# Designing a nanobody against a putative pterin-4-alpha-carbinolamine dehydratase

The target, a putative pterin-4-alpha-carbinolamine dehydratase: MAIPSPLTDAERARLPEVLPDWSVVEGRDAIQRTYRFADFSTAWAFMSRGALSAEQLGHHPEWFNVYNRVEVVLTTHDCGGLSELDVALARALDTFARPLVEPAD

The starting nanobody, numbered sequentially along its chain: QVKLEESGGGLVQAGGSLRLSCAASGRTSSILVMGWFRQTPGKERELVAAIGWRSSSTHYADSVKGRFTISRDNAKSTVYLQMNSLKPEDTAVYYCAALPTDSLRYYWGPGTQVTVSS

Every structure and binding outcome described here was predicted by computer, and none was measured.

## The CDR loops

Trial 1 made four mutations in the starting nanobody, our initial reference: R54S and S55G in CDR2, and T101R and D102R in CDR3. The reference had no reliable docked position, so the old residues had no known partners. The set was predicted to impair binding. The variant also failed to settle on the target, leaving no contacts to explain why.

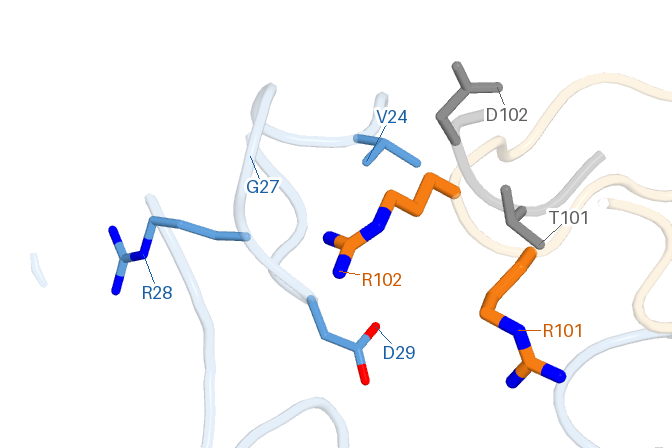
Binder mutations D102R and T101R with target Val24, Gly27, Arg28 and Asp29; in the close-ups, old side chains are gray, new ones orange and target residues blue. Dashes in these pictures mark polar contacts in a single prediction; the text goes by what most predictions agree on, which may be fewer bonds.

Trial 2 tried G52E and T58G in CDR2 with S103N and R105Q in CDR3, again with no established contacts to start from. These too were predicted to impair binding. The placement remained uncertain, so we kept the starting sequence.

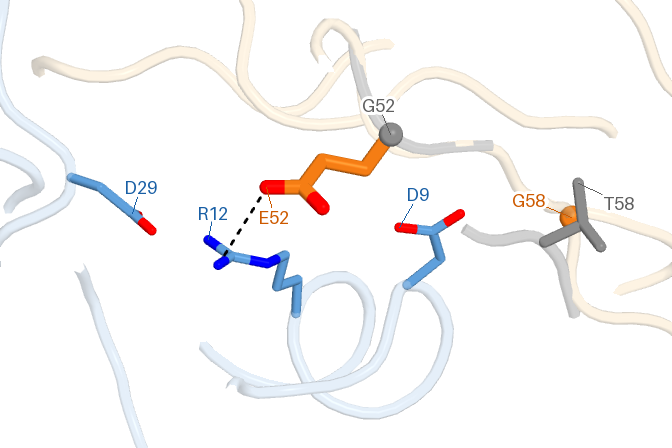
G52E and T58G with target Asp9, Arg12 and Asp29, the old binder laid onto the new pose.

Trial 3 reached all three loops of that same unplaced binder, with L32A in CDR1, A50V and S56G in CDR2, and T101Y in CDR3. Together they were predicted to improve binding greatly, and this variant became the reference.

Now we had an interface to look at. The binder's Val50 packed against Ala13 in a target helix. Ala32 grazed target Asp9 and Arg12, Tyr101 brushed target Arg12 and Val24, and Gly56 made no lasting contact. A branched valine against a small alanine is a plausible hydrophobic fit, but the gain belonged to the four mutations as a group.

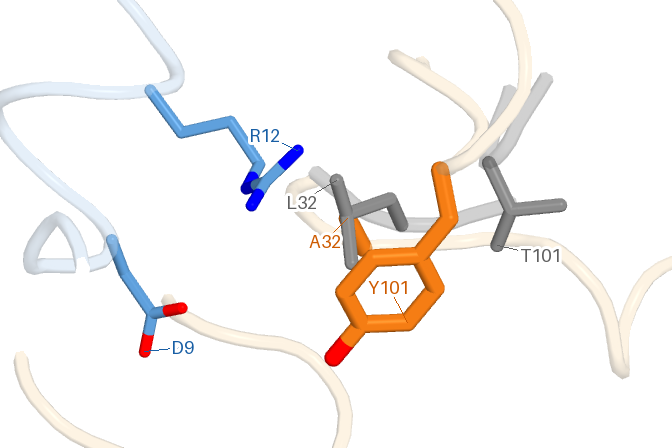
L32A and T101Y with target Asp9 and Arg12.

## CDR3 and CDR2 along the target's helix and loops

Trial 4 made R105T in CDR3, where the arginine had hydrogen-bonded to the backbone of target Pro20. The mutation was predicted to impair binding, and we kept the arginine. Threonine only skimmed target Pro16. It was probably too short to reach the backbone that the long, flexible arginine had found.

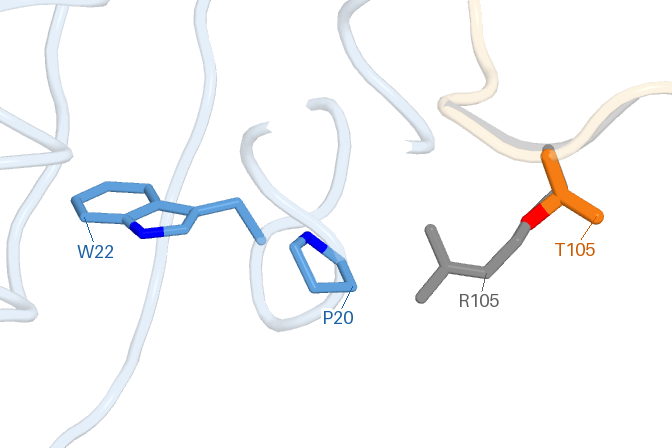
R105T with target Pro20 and Trp22.

Trial 5 took us to CDR2 with S55F, replacing a serine that hydrogen-bonded to target Asp9. The prediction was that this would severely impair binding, and the reference stayed. The binder no longer had a dependable pose. Phenylalanine cannot donate the serine's hydrogen bond, and its large, nonpolar ring may have crowded the charged aspartate.

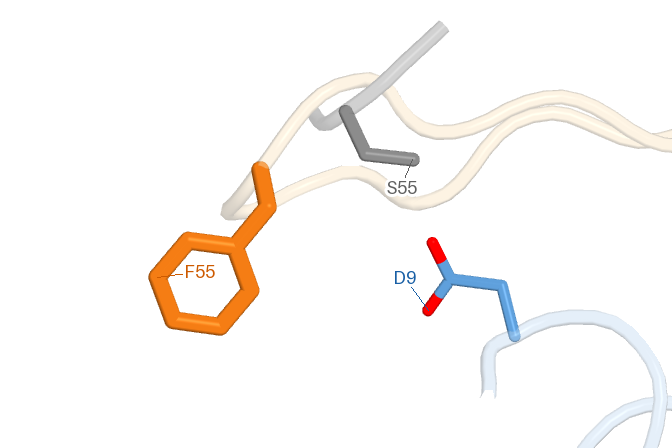
S55F with target Asp9.

Trial 6 made D102L in CDR3, at an aspartate that only lightly touched target Val24. Leucine was predicted to impair binding and was not kept. It packed against target Asp29, while the binder's Leu99 lost its packing on target Pro16. Perhaps the loop had shifted, trading a good hydrophobic contact for a poorly matched one with a charged residue.

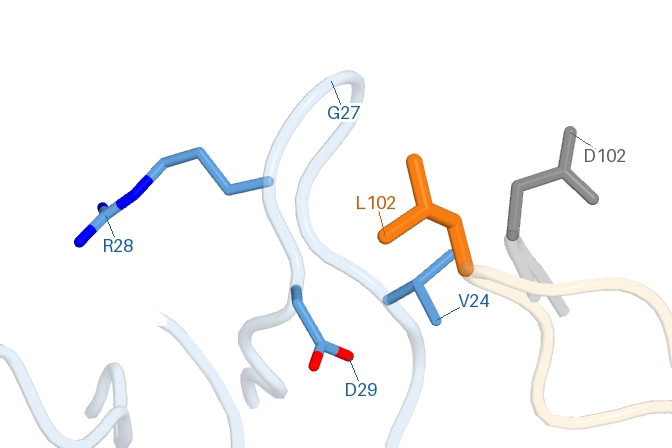
D102L with target Val24, Gly27, Arg28 and Asp29.

Trial 7 replaced the same aspartate, at the fringe of target Val24, through D102T. This was predicted to improve binding, and it entered the reference. Threonine touched Val24 just as lightly, so the contacts did not explain the gain. One possibility is that a compact, neutral, polar residue removed an unhelpful charge without disturbing the loop as leucine seemed to.

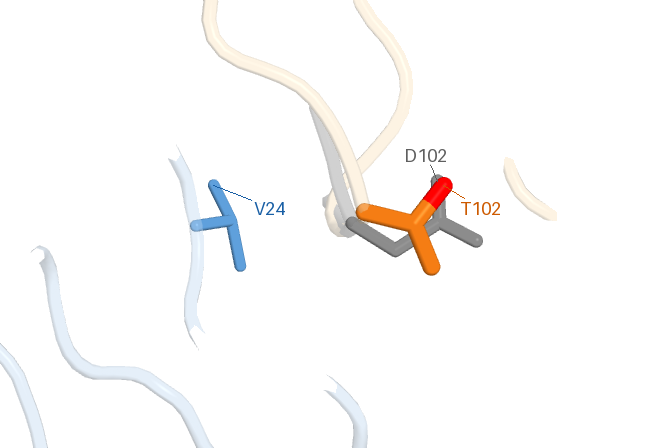
D102T with target Val24.

Trial 8 made V50I in CDR2, adding one carbon to the valine that packed on target Ala13. Predicted binding was essentially unchanged, so valine stayed. Isoleucine packed on the same alanine. Apparently there was room for the extra carbon, but little for it to gain.

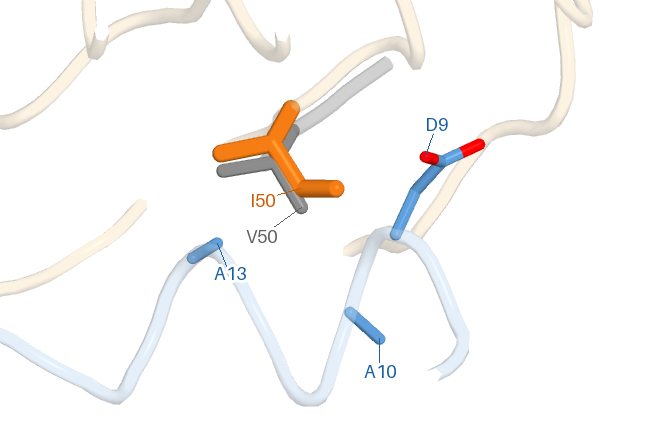
V50I with target Asp9, Ala10 and Ala13.

Trial 9 made Y101N in CDR3. In the current reference, that tyrosine packed against target Arg12. The swap was predicted to impair binding, and we retained tyrosine. Asparagine lost the arginine contact and merely brushed target Val24. An aromatic ring offers a broad face to an arginine side chain, which a small amide probably could not match.

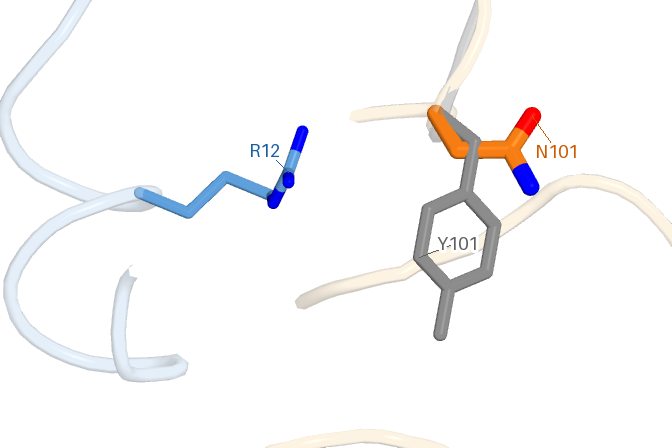
Y101N with target Arg12.

Trial 10 paired M34V in CDR1 with S103T in CDR3. The methionine had no persistent target contact, and the serine grazed target Val24. The pair was predicted to improve binding, giving us a new reference.

Neither position changed its contacts, but the binder's framework residue Leu47 now packed on target Arg14. Valine and threonine both branch close to the backbone and restrict its motion, so they may have helped seat the loops. We could not tell which mutation mattered more.

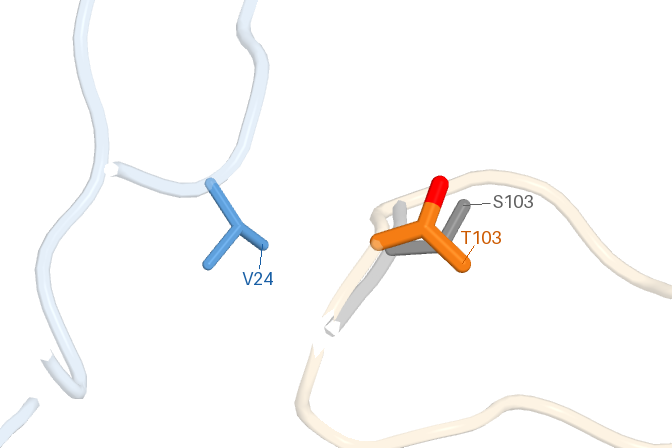
S103T with target Val24.

Trial 11 combined Y101H and R105Q in CDR3. By now the tyrosine only brushed target Val24, and the arginine had no stable partner. Predicted binding stayed about level, and so the reference stood. His101 lightly touched target Arg12 and Val24, and Gln105 skimmed target Pro16. Histidine may have preserved enough of a ring, and Arg105 no longer had a hydrogen bond to lose, though opposing effects could also have cancelled.

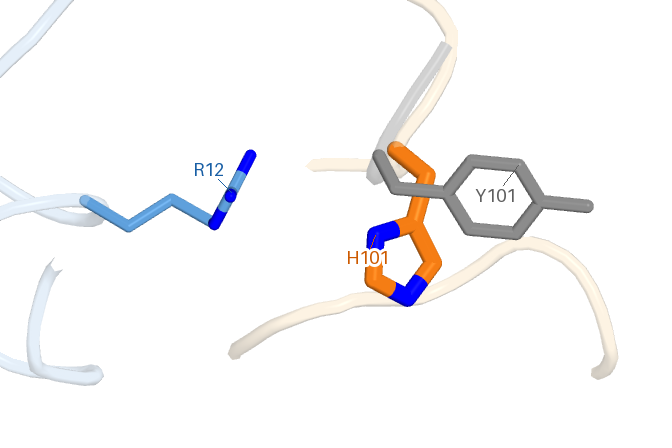
Y101H with target Arg12.

## The helical face from target Asp9 to Pro16

Trial 12 made L99R in CDR3, where leucine packed against both Arg12 and Pro16 of the target. This mutation was predicted to impair binding drastically and was dropped. The variant had no trustworthy pose. Leucine suits the proline ring and the hydrocarbon stem of Arg12, whereas arginine probably brought a second positive charge too close to the first.

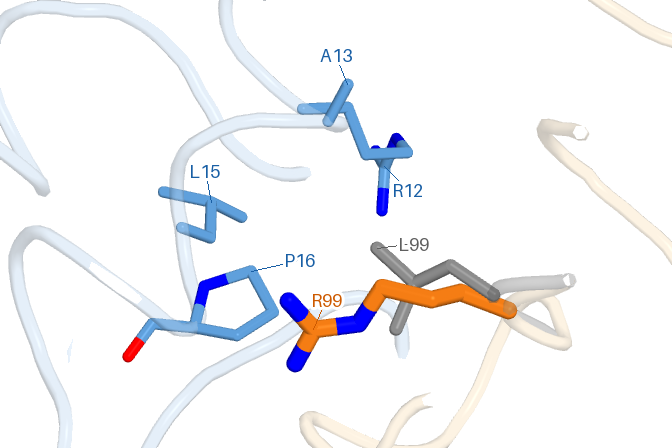
L99R with target Arg12, Ala13, Leu15 and Pro16, the variant laid onto the earlier design's pose.

Trial 13 joined V33P in CDR1 with T103S in CDR3. The valine packed on target Asp9 and Ala13, and the threonine just reached target Val24. Together they were predicted to impair binding sharply, so neither was kept. Both new residues held the same partners, leaving the loss unexplained by contacts. Proline may have strained CDR1, or serine may have loosened CDR3.

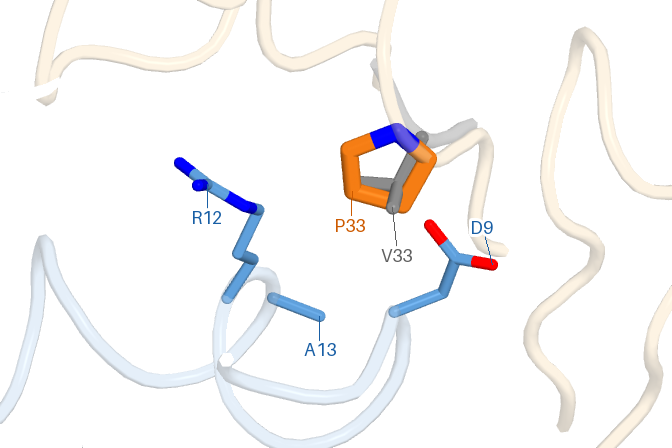
V33P with target Asp9, Arg12 and Ala13.

Trial 14 returned to the CDR2 serine that hydrogen-bonded to target Asp9, this time with S55G. The mutation was predicted to leave binding much as it was, and serine remained. Glycine made no regular contact with the target, so that hydrogen bond appeared dispensable. Looking back at trial 5, phenylalanine's bulk now seemed the likelier problem.

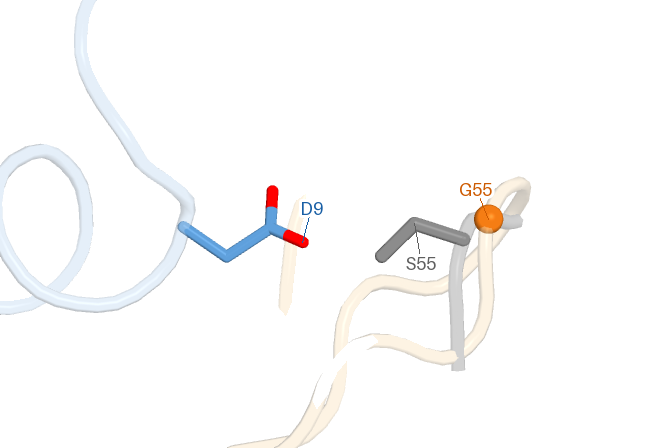
S55G with target Asp9.

Trial 15 combined S57K in CDR2 with T103F in CDR3. Ser57 also hydrogen-bonded to target Asp9, while Thr103 grazed target Val24. The combination was predicted to impair binding heavily, and we set it aside. Lys57 only glanced off Asp9, Phe103 gained no real packing on Val24, and binder Leu47 lost target Arg14. You might expect lysine to pair with aspartate, but opposite charges still need the right geometry. Either larger residue could have nudged the binder out of position.

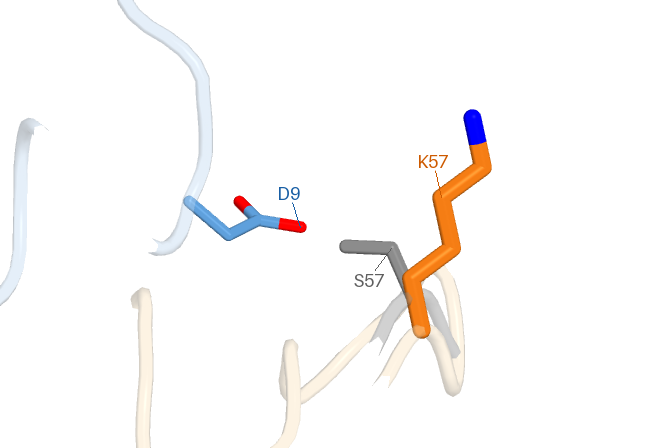
S57K with target Asp9.

## The Val24 patch and the neighbouring helix

Trial 16 made Y101V and L104F in CDR3. The tyrosine lightly touched target Val24, while the leucine nestled among target Leu15, Trp22, Ser23, Val24 and Ile31. These mutations were predicted to impair binding substantially, leaving the reference in place.

Val101 still brushed Val24. Phe104 occupied much the same patch, exchanging Ser23 for Pro16, but binder Leu99 lost its packing on target Arg12. The rigid ring at 104 may have displaced the loop, though losing the ring at 101 could also have been responsible.

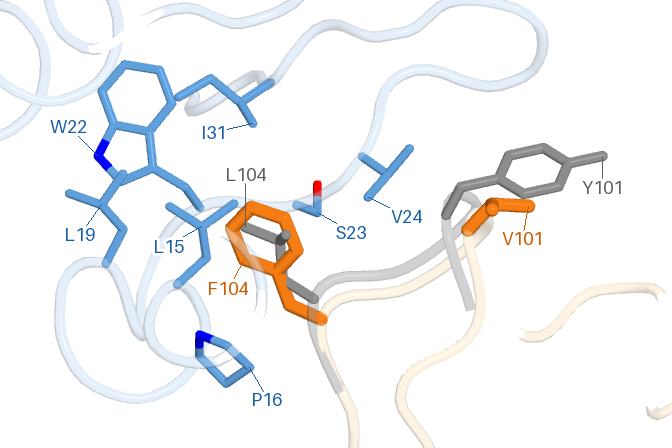
L104F and Y101V with target Leu15, Pro16, Leu19, Trp22, Ser23, Val24 and Ile31.

Trial 17 made V34M in CDR1 along with Y101T, T103S and R105H in CDR3. Val34 and Arg105 had no consistent target partners, and Tyr101 and Thr103 both grazed target Val24. The four were predicted to impair binding by a wide margin and were discarded.

Met34 stayed clear of the target, Thr101 and Ser103 still grazed Val24, and His105 skimmed target Pro16 and Pro20. Once again, binder Leu99 lost target Arg12. This set undid trial 10 and removed the ring at 101, so the loop may have lost several supports at once.

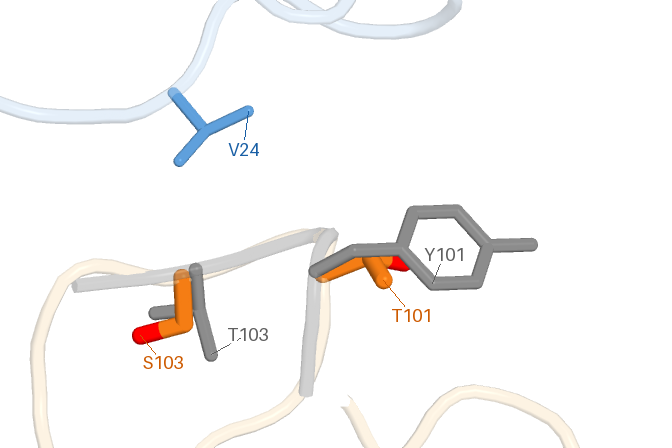
Y101T and T103S with target Val24.

Trial 18 paired V50Y and S55V in CDR2, where Val50 packed on target Ala13 and Ser55 hydrogen-bonded to target Asp9. Here the mutations were predicted to impair binding markedly, and the reference held. Tyr50 packed on both Ala10 and Ala13 of the target, but Val55 hardly touched Asp9, and binder Leu47 lost target Arg14. The tyrosine may have propped the surfaces apart, or the nonpolar valine may have sat badly beside the aspartate.

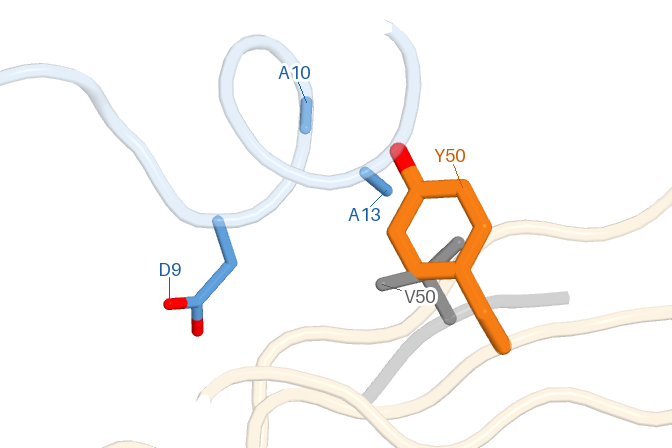
V50Y with target Asp9, Ala10 and Ala13.

Trial 19 restored two starting residues, through A32L in CDR1 and V50A in CDR2. Ala32 had brushed target Arg12, and Val50 had packed on target Ala13. The double reversal was predicted to impair binding strongly and was not adopted.

Leu32 now packed on Arg12, but Ala50 scarcely reached Ala13. The binder also lost the packing of Val33 on target Ala13 and of Leu99 on target Arg12. Leucine may have intruded on its neighbours while alanine left a gap. At least one of these positions therefore seemed important to the gain in trial 3.

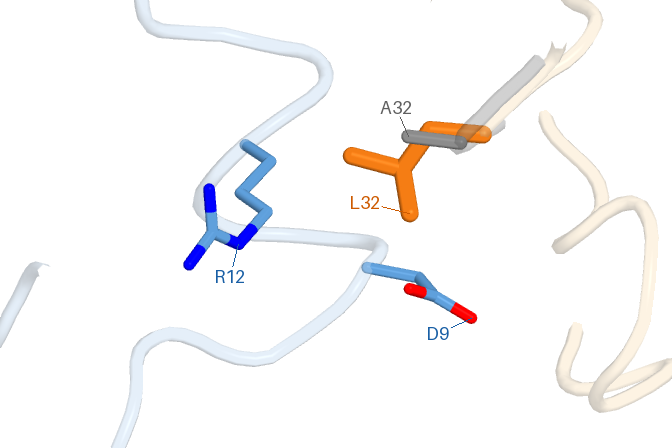
A32L with target Asp9 and Arg12.

## The whole interface

The best design overall came from trial 10 and carried L32A, M34V, A50V, S56G, T101Y, D102T and S103T. It had a confidently modelled interface and was predicted to bind far better than the starting nanobody.

Its sequence: QVKLEESGGGLVQAGGSLRLSCAASGRTSSIAVVGWFRQTPGKERELVAVIGWRSGSTHYADSVKGRFTISRDNAKSTVYLQMNSLKPEDTAVYYCAALPYTTLRYYWGPGTQVTVSS

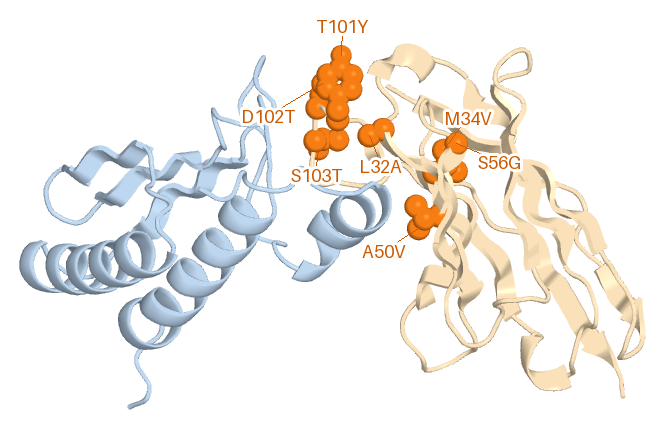
The whole final complex, with the target pale blue, the binder pale orange and side chains that differ from the start shown as orange spheres.

So what did this target want? The predictions favored medium-sized aliphatic side chains along its helix: binder Val33 against Asp9 and Ala13, valine or isoleucine at binder position 50 against Ala13, Leu47 against Arg14, and Leu99 against Arg12 and Pro16. Binder Leu104 filled the hydrophobic patch around target Trp22 and Val24. Binder Tyr106 packed on target Ala13 and Pro16 and hydrogen-bonded to the Ala13 backbone, while binder His59 rested on target Ala10. Positions 47, 59 and 106 were never varied.

Beside target Asp9, the predictions favored small residues, with binder Ser55 and Ser57 supplying hydrogen bonds and glycine tolerated at 55. At the binder's edges, they favored an aromatic ring at 101, threonine at 102, and arginine over threonine at 105. Ala32, Val34 and Thr103 belonged to the favored combinations, although none was tested alone.

The clearest things to avoid, by these predictions, were arginine at binder position 99 and a bulky hydrophobic residue at 55, followed by leucine at 102 and asparagine at 101. Larger residues at 32, 57, 103 and 104, tyrosine at 50 and proline at 33 were suspect, but only as parts of combinations. Above all, the predictions favored keeping Leu47 and Leu99 seated on the target's helix, since a new contact elsewhere never made up for loosening them.